Antibody Fv design against a Clostridium DUF3343 domain-containing protein

The most distinctive residue of this site is an asparagine at the end of a helix, where several heavy-chain residues of the starting antibody converge. The target is a DUF3343 domain-containing protein from Clostridium, and the sequence used may be a single domain of it. All structures and outcomes here are computed, and no affinity has been measured.

Target: MDKYYILVFNNTHEAMKAESVCKSEKIKPTMMPTPSYITKSCGISLKVDEIQFKNVKELINNEKFTIKSIYLKDKTSYCEVSI

Starting Fv: VH: QVQLTESGPGLVAPSQSLSITCTVSGFSLSDFNVHWVRQPPGKGLEWLVVIESGGNTYYNSALKSRLSISKDNSKSQVFLKMNSLQTDDTAMYYCARLTLETYWGQGTTLTVSS VL: DIELTQSPATLSVTPGDSVSLSCRASQSIYSYLHWYQQKSHESPRLLIKYASTLESGIPSRFSGSGSGTDFTLSINSVETEDFGMYFCQQPYSYPRTFGGGTKLEIK

A model of the two together, with the target as the first chain:
């Protein structure tokens, strides 16, 4: 668990659609509570392994689902990333 | 830079088939979906079909018995075929990359007339 | 299939007026609604994505609002270059669909 990405959403529907789309593409995100330091809206986020993130970016860019923001978690630090 | 360019026959007789090609540059067809959209003269936009980066295809429900789409990633080309053309298939045909950054071709006109 | 109904079909205004264009979906599409502009003999140009996000390079006089089934494109103080066709489009599901369009024309 050295590095992973956190997908943050505006609402629960966005999170559920993202999970459904990822599963249909054989990507296995992990549902997790939105970290408290990320003060955006929805309390549910998706964890995506570093290896799978390229595939997730492709889905977002091709408008299969939408998100609010993405954070890279590296051990104890977080930073917001762009796609 | 990203470009999409349509090329097709221009004029086709009724009951024949349309074949048009979208040639893309500045991106790989293995990474991005490509859509076809048409617009009859003076009318609105009608979505036709998508071929996804991984090869899955989805069609306009009313036209799917007449449409097919394929691509050749190595040639950077997407191919649209439509069978049994009628005069109301006369339109501008666009290919487009409908992504977060959206790109449209200039379109190619198809006229179906005897 | 998700039907998008745009109204009015035509909107005649004077430059400087503010206007609103409507798009209604036949079922909830949440915020999955894009707005396009199309001028004569040109390809469509994306203005607003996901109901309310202004596309890069689009003037701030354009804005979008709504969710669920009812969506609005607003143009604050119409300029002469804004005349043309406006289409809504849903990226919620396949098949993708467009609205029938609203023509914005000079009064």

The prefixes H: and L: mark the binder's heavy and light chains, and unprefixed residues belong to the target. Numbering runs sequentially along each chain and follows no antibody scheme.

The asparagine is N62. It shares a helical stretch with E58, I60 and N61, and leads into a loop carrying E63, K64 and T66. Elsewhere, H13, K17 and E25 complete a largely polar surface. At the start, the heavy chain mainly covers E58 through N62 and K64, while the light chain meets H13, K17, E63 and T66. Each variant is made from, and compared with, the best design so far, called the incumbent.

1. The predicted grip of the H:N33S/L:R96L variant on the target loosens sharply. In the incumbent, H:N33 in CDR-H1 rests against N62 and hydrogen-bonds to it through the binder's backbone, while L:R96 in CDR-L3 grazes N62 and E63. The variant cannot be placed reliably on the target. Serine may fill too little space, or leucine may suit the polar surroundings poorly, but the effects cannot be separated. Both mutations are dropped.

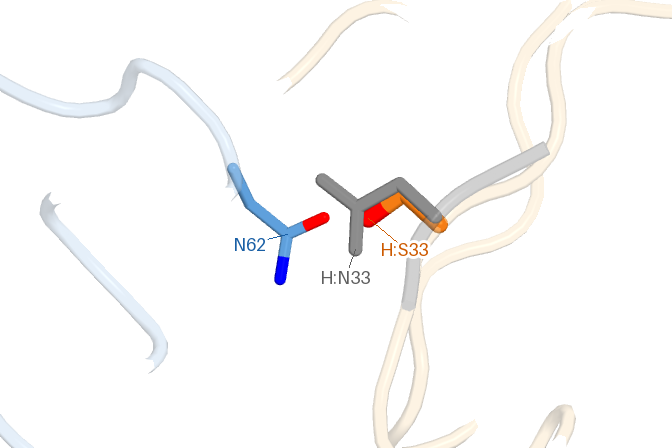
H:N33S beside target N62, with the variant laid onto the earlier design's pose, the old side chain in gray, the new one in orange and the target in blue. Only one of the repeated predictions is pictured each time, with dashes for its possible hydrogen bonds; the text counts only contacts that most of the models share.

2. If L:Y92F is made, predicted binding is far poorer. L:Y92 in CDR-L3 lies against H13 and K17, and its backbone hydrogen-bonds to K17. With phenylalanine, no dependable binding geometry emerges. The mutation removes only a hydroxyl, which that bond does not use, so the contacts leave the loss unexplained. Tyrosine stays.

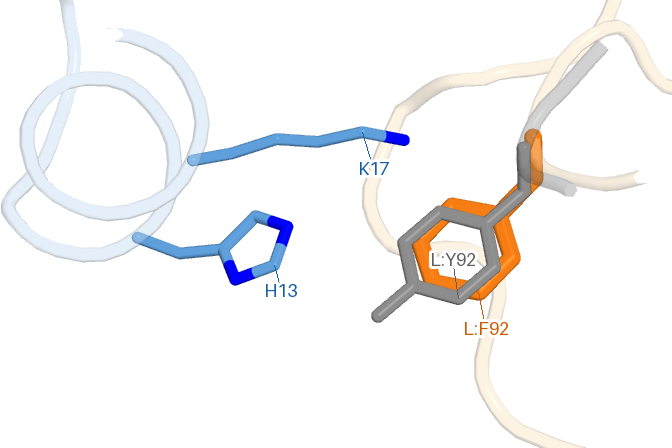
L:Y92F with target H13 and K17.

3. H:D31E is expected to strengthen the complex. Aspartate at this CDR-H1 position sits near the like-charged E58 and makes a backbone hydrogen bond to N62. Glutamate retains both features, but also packs against E58 and forms a salt bridge with K54. The extra methylene probably helps by extending the side chain's reach along the helix. This variant becomes the incumbent.

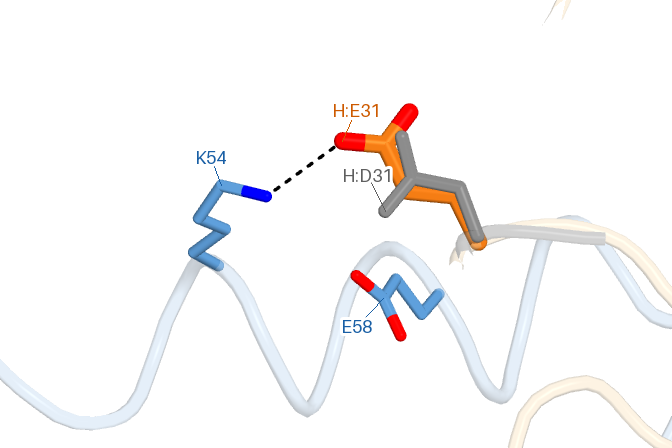
H:D31E with target K54 and E58.

4. The modelled grip of the H:G54R/H:T99S variant tightens. H:G54 in CDR-H2 has no lasting contact, whereas arginine lies along E25, forms a salt bridge with it and hydrogen-bonds to its backbone. In CDR-H3, serine only skims N61, N62 and E63, where threonine packs against N61 and N62. L:Y32 also loses a hydrogen bond to the T66 backbone. The new charge pair is a plausible source of the gain, although neither mutation is tested alone. Both are carried forward.

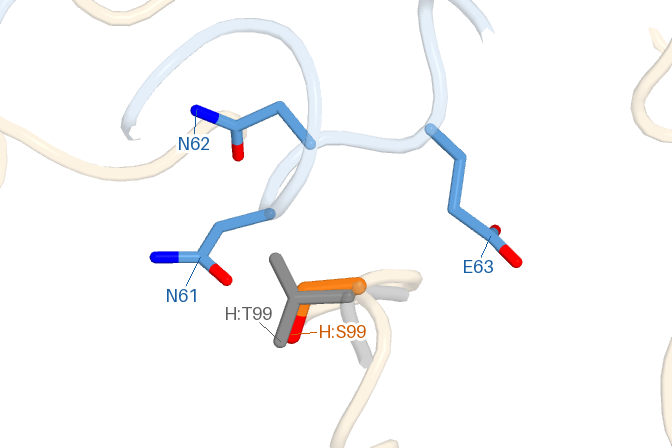
H:T99S with target N61, N62 and E63.

5. If L:Y50F/L:R96T is made, predicted binding is comparable. Phenylalanine in CDR-L2 gives up the tyrosine's hydrogen bond to E63, but leans on that residue and still covers T66. Threonine loses the arginine's hydrogen bond to the E63 backbone and finds no regular partner. Meanwhile, L:Y32 regains its bond to the T66 backbone. The changes may offset one another, and the incumbent stands.

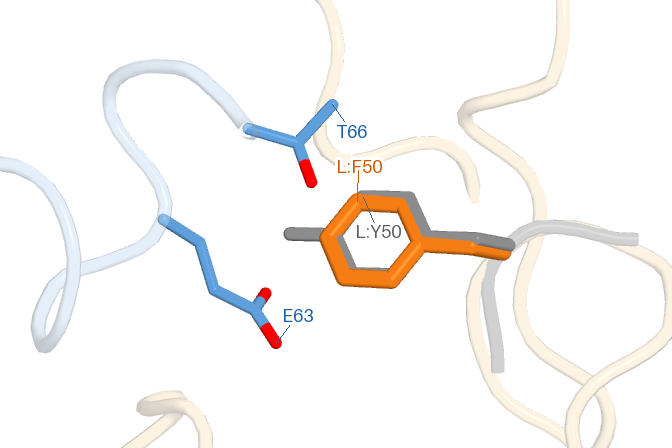
L:Y50F with target E63 and T66.

6. Note that L:Y32E is expected to strengthen the complex. The tyrosine in CDR-L1 packs against K17 and T66, and glutamate trades that packing for a salt bridge with K17. This suggests that the lysine is better served by an opposite charge than by an aromatic ring. The mutation joins the incumbent.

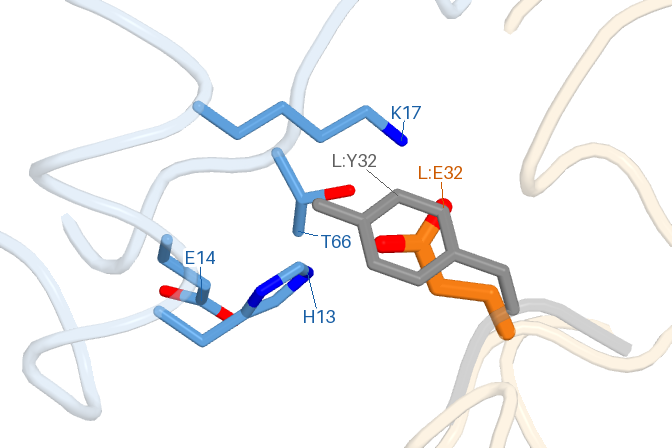
L:Y32E with target H13, E14, K17 and T66.

7. The computed grip of the H:E52W variant loosens drastically. H:E52 in CDR-H2 lies against K64 and forms a salt bridge with it, despite sitting near the like-charged E25. The tryptophan variant has no trustworthy placement. Loss of the charge pair, the bulk of the indole or both probably outweigh any relief from repulsion. Glutamate is retained.

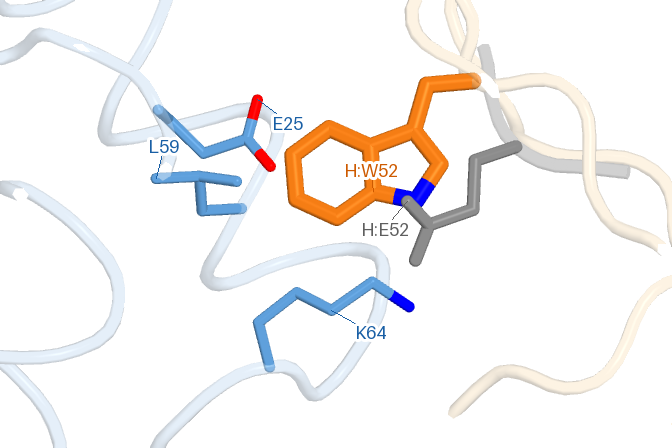
H:E52W with target E25, L59 and K64.

8. If L:Y94E is made, binding is predicted to be much the same. The CDR-L3 tyrosine only brushes K64, and glutamate makes no persistent contact. Elsewhere, L:K49 and L:R96 gain salt bridges with E63, L:R96 moves its hydrogen bond from the backbone of E63 to that of N62, and H:E52 stops packing against K64. An acid near a lysine does not necessarily pair with it. The mutation is not kept.

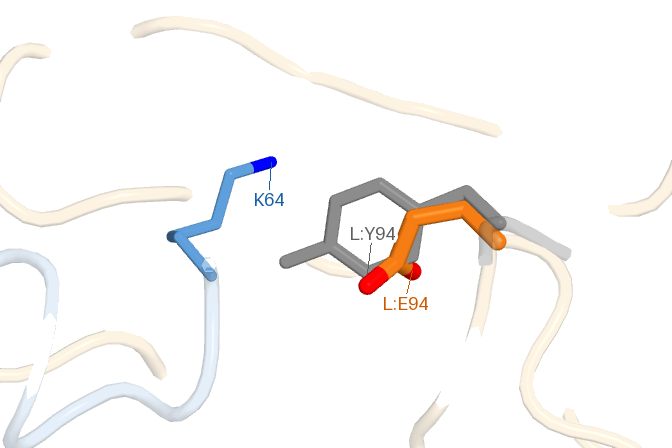
L:Y94E with target K64.

9. H:F32T is expected to weaken the complex severely. The CDR-H1 phenylalanine makes only glancing contact with N61 and N62, as threonine does with E58 and N62. H:S53 gains a hydrogen bond to E58, while H:E31 loses both its packing and its like-charge approach there. The ring may support the loop's shape, which would explain why a residue with so little direct contact matters. Phenylalanine stays.

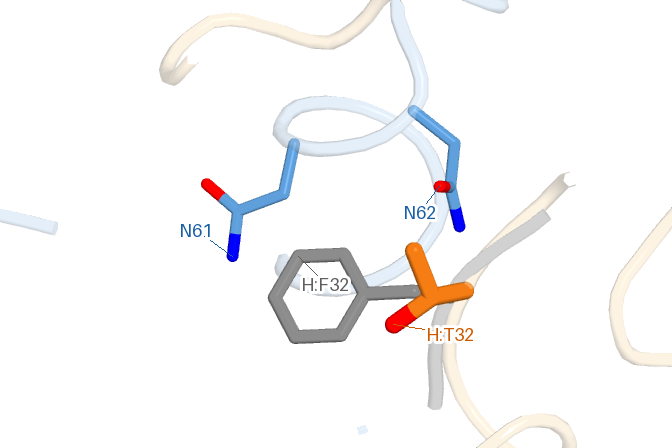
H:F32T with target N61 and N62.

10. The predicted grip of the H:L98Y variant loosens greatly. Both side chains at this CDR-H3 position meet N62 and E63 only lightly, and tyrosine also grazes N61. However, H:E31 comes off E58, H:L100 comes off I60, and L:Y50 loses its hydrogen bond to E63. New links from L:E32 to H13 and from L:K49 to E63 do not compensate. The larger ring probably displaces its neighbors, and the variant is set aside.

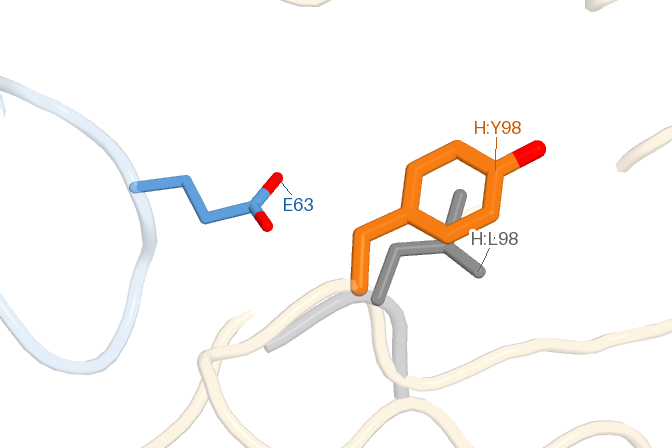
H:L98Y with target E63.

11. If L:Y30H is made, predicted binding is comparable. Histidine in CDR-L1 preserves the tyrosine's packing against H13 and adds a hydrogen bond to it. Either ring appears adequate, and the added bond brings no clear benefit. The incumbent keeps tyrosine.

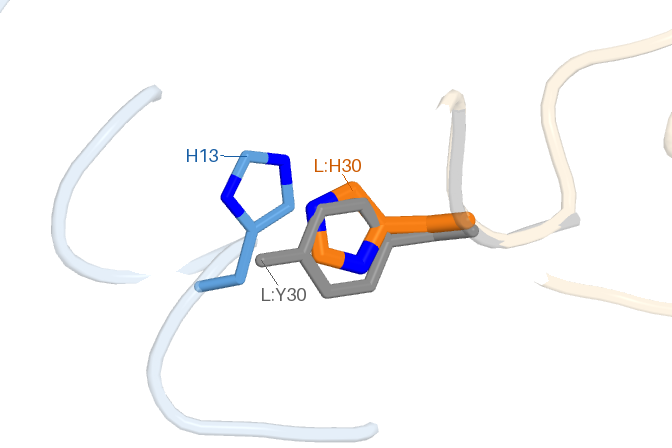
L:Y30H with target H13.

12. H:S30N is expected to leave the complex essentially unchanged. Serine and asparagine both make only marginal contact with E58. This CDR-H1 position seems too peripheral for a modest polar change to matter, and serine remains.

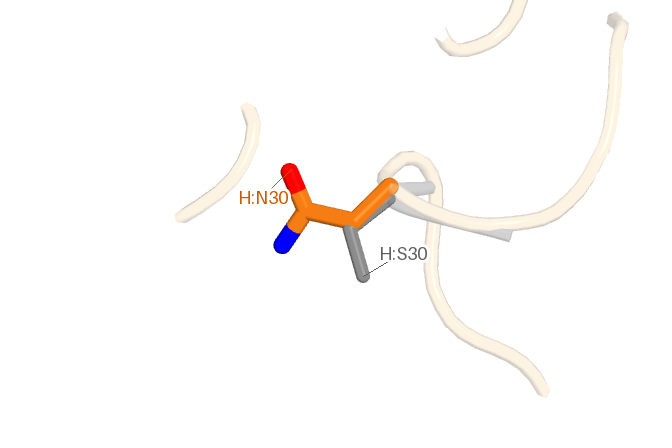
H:S30N, with no target residue close enough to be drawn.

13. The modelled grip of the H:Y58T/H:L98V variant loosens sharply. H:Y58 in CDR-H2 skims K64, a contact that threonine lacks. Valine keeps the leucine's faint contact with N62 and E63, and H:L100 gains packing against I83. These small shifts do not account for the loss. Either smaller side chain might undermine the antibody's own packing, and neither is adopted.

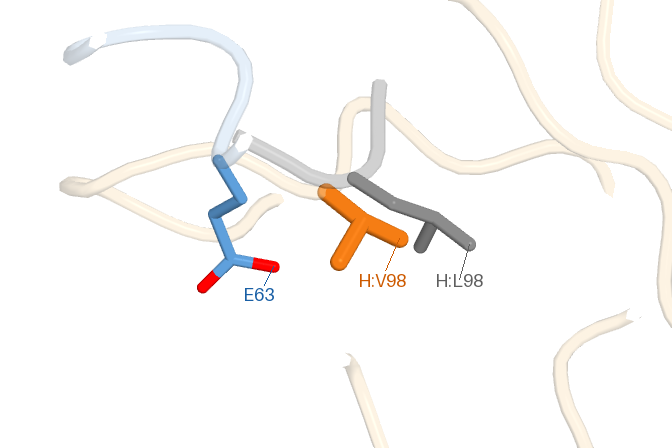
H:L98V with target E63.

14. If H:E31K is made, binding is predicted to be about equal. The salt bridge from H:E31 to K54 is no longer seen in the incumbent. Lysine keeps the packing against E58 and the backbone bond to N62, and removes the like-charge pairing. Since glutamate outperforms aspartate and lysine matches glutamate, length probably matters more here than charge. The incumbent is unchanged.

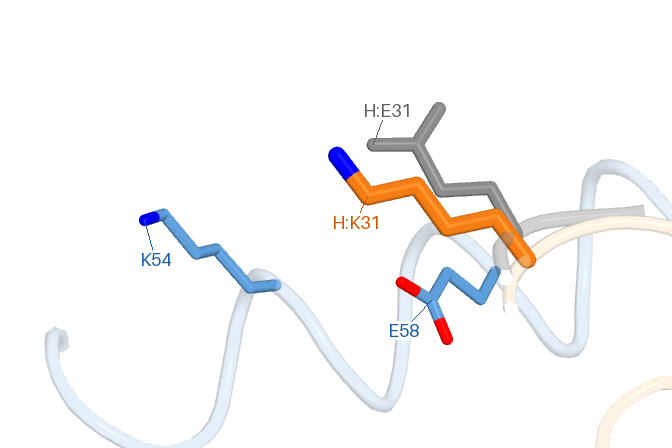
H:E31K with target K54 and E58.

15. H:E31Y/L:Y30E is expected to weaken the complex greatly. The mutations replace the flexible side chain on E58 with a rigid ring, and the ring on H13 with an acid. The variant yields no credible bound arrangement, so its contacts cannot be read. Either change could be responsible, and both are discarded.

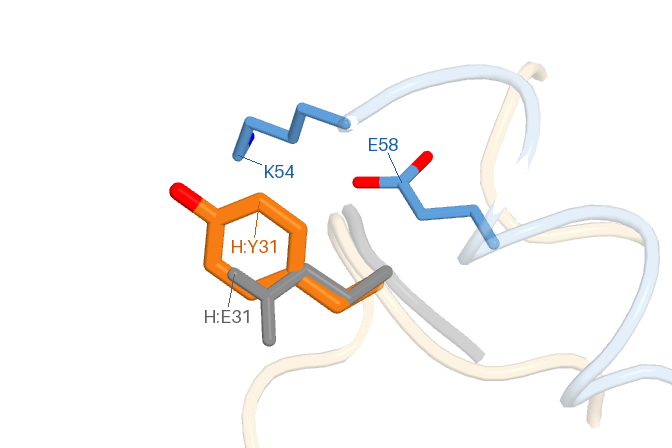
H:E31Y with target K54 and E58, with the variant laid onto the earlier design's pose.

16. The predicted grip of the L:P91H variant loosens. Proline in CDR-L3 just reaches E63, while histidine lightly meets K17, E63 and T66, and L:E32 gains a hydrogen bond to H13. The contacts offer no clear cause, though proline may help hold the loop's conformation. It stays.

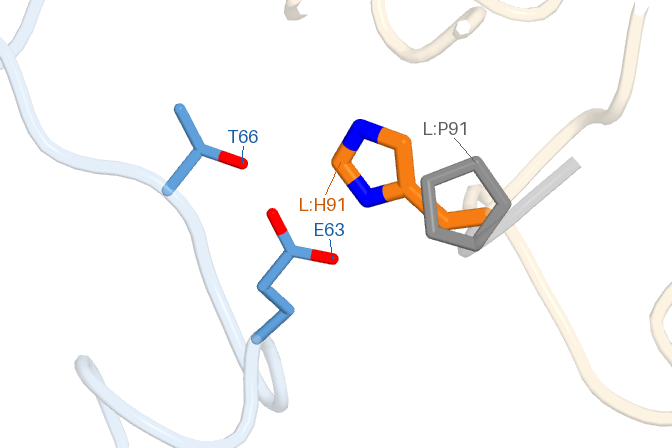
L:P91H with target E63 and T66.

The best design overall is variant 6, which carries H:D31E/H:G54R/H:T99S/L:Y32E. It is predicted to bind far better than the starting Fv, and its interface is modelled with confidence.

Final Fv: VH: QVQLTESGPGLVAPSQSLSITCTVSGFSLSEFNVHWVRQPPGKGLEWLVVIESRGNTYYNSALKSRLSISKDNSKSQVFLKMNSLQTDDTAMYYCARLSLETYWGQGTTLTVSS VL: DIELTQSPATLSVTPGDSVSLSCRASQSIYSELHWYQQKSHESPRLLIKYASTLESGIPSRFSGSGSGTDFTLSINSVETEDFGMYFCQQPYSYPRTFGGGTKLEIK

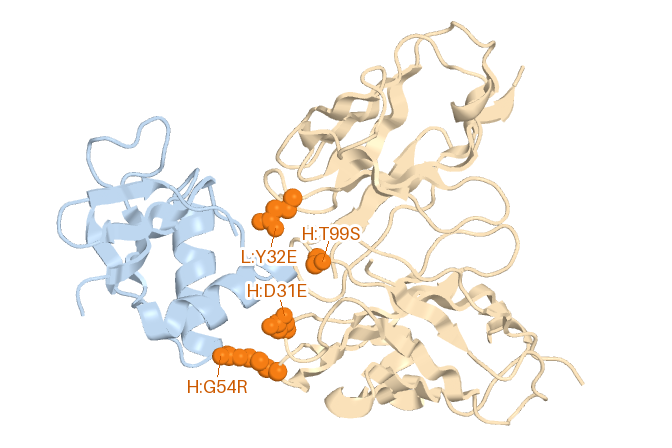
The whole final complex, with the target in pale blue, the binder in pale orange and the side chains that differ from the start as orange spheres.

The predictions favor a binder that meets the target's charged side chains with opposite charges: glutamate at L:32 for K17, glutamate at H:52 for K64 and arginine at H:54 for E25, the last tested only alongside H:T99S. They also favor a long, flexible side chain of either charge at H:31, lying against E58.

The modelled center of the interface rests on backbone hydrogen bonds from H:E31 and H:N33 to N62, and on H:L100, which packs against I60 and N61 and bonds to the N61 backbone. L:H34, L:Y50 and L:R96 hydrogen-bond to E63, although the last two can be changed together at little predicted cost. H13 is best covered by rings, with tyrosine or histidine at L:30 and tyrosine specifically at L:92.

The predictions argue against bulky aromatics at H:52 and H:98, threonine in place of H:F32 and histidine in place of L:P91, as well as the pairs H:N33S/L:R96L, H:Y58T/H:L98V and H:E31Y/L:Y30E. H:30 and L:94 tolerate the changes tried, but slight contact with the target is no assurance that a position is free to vary.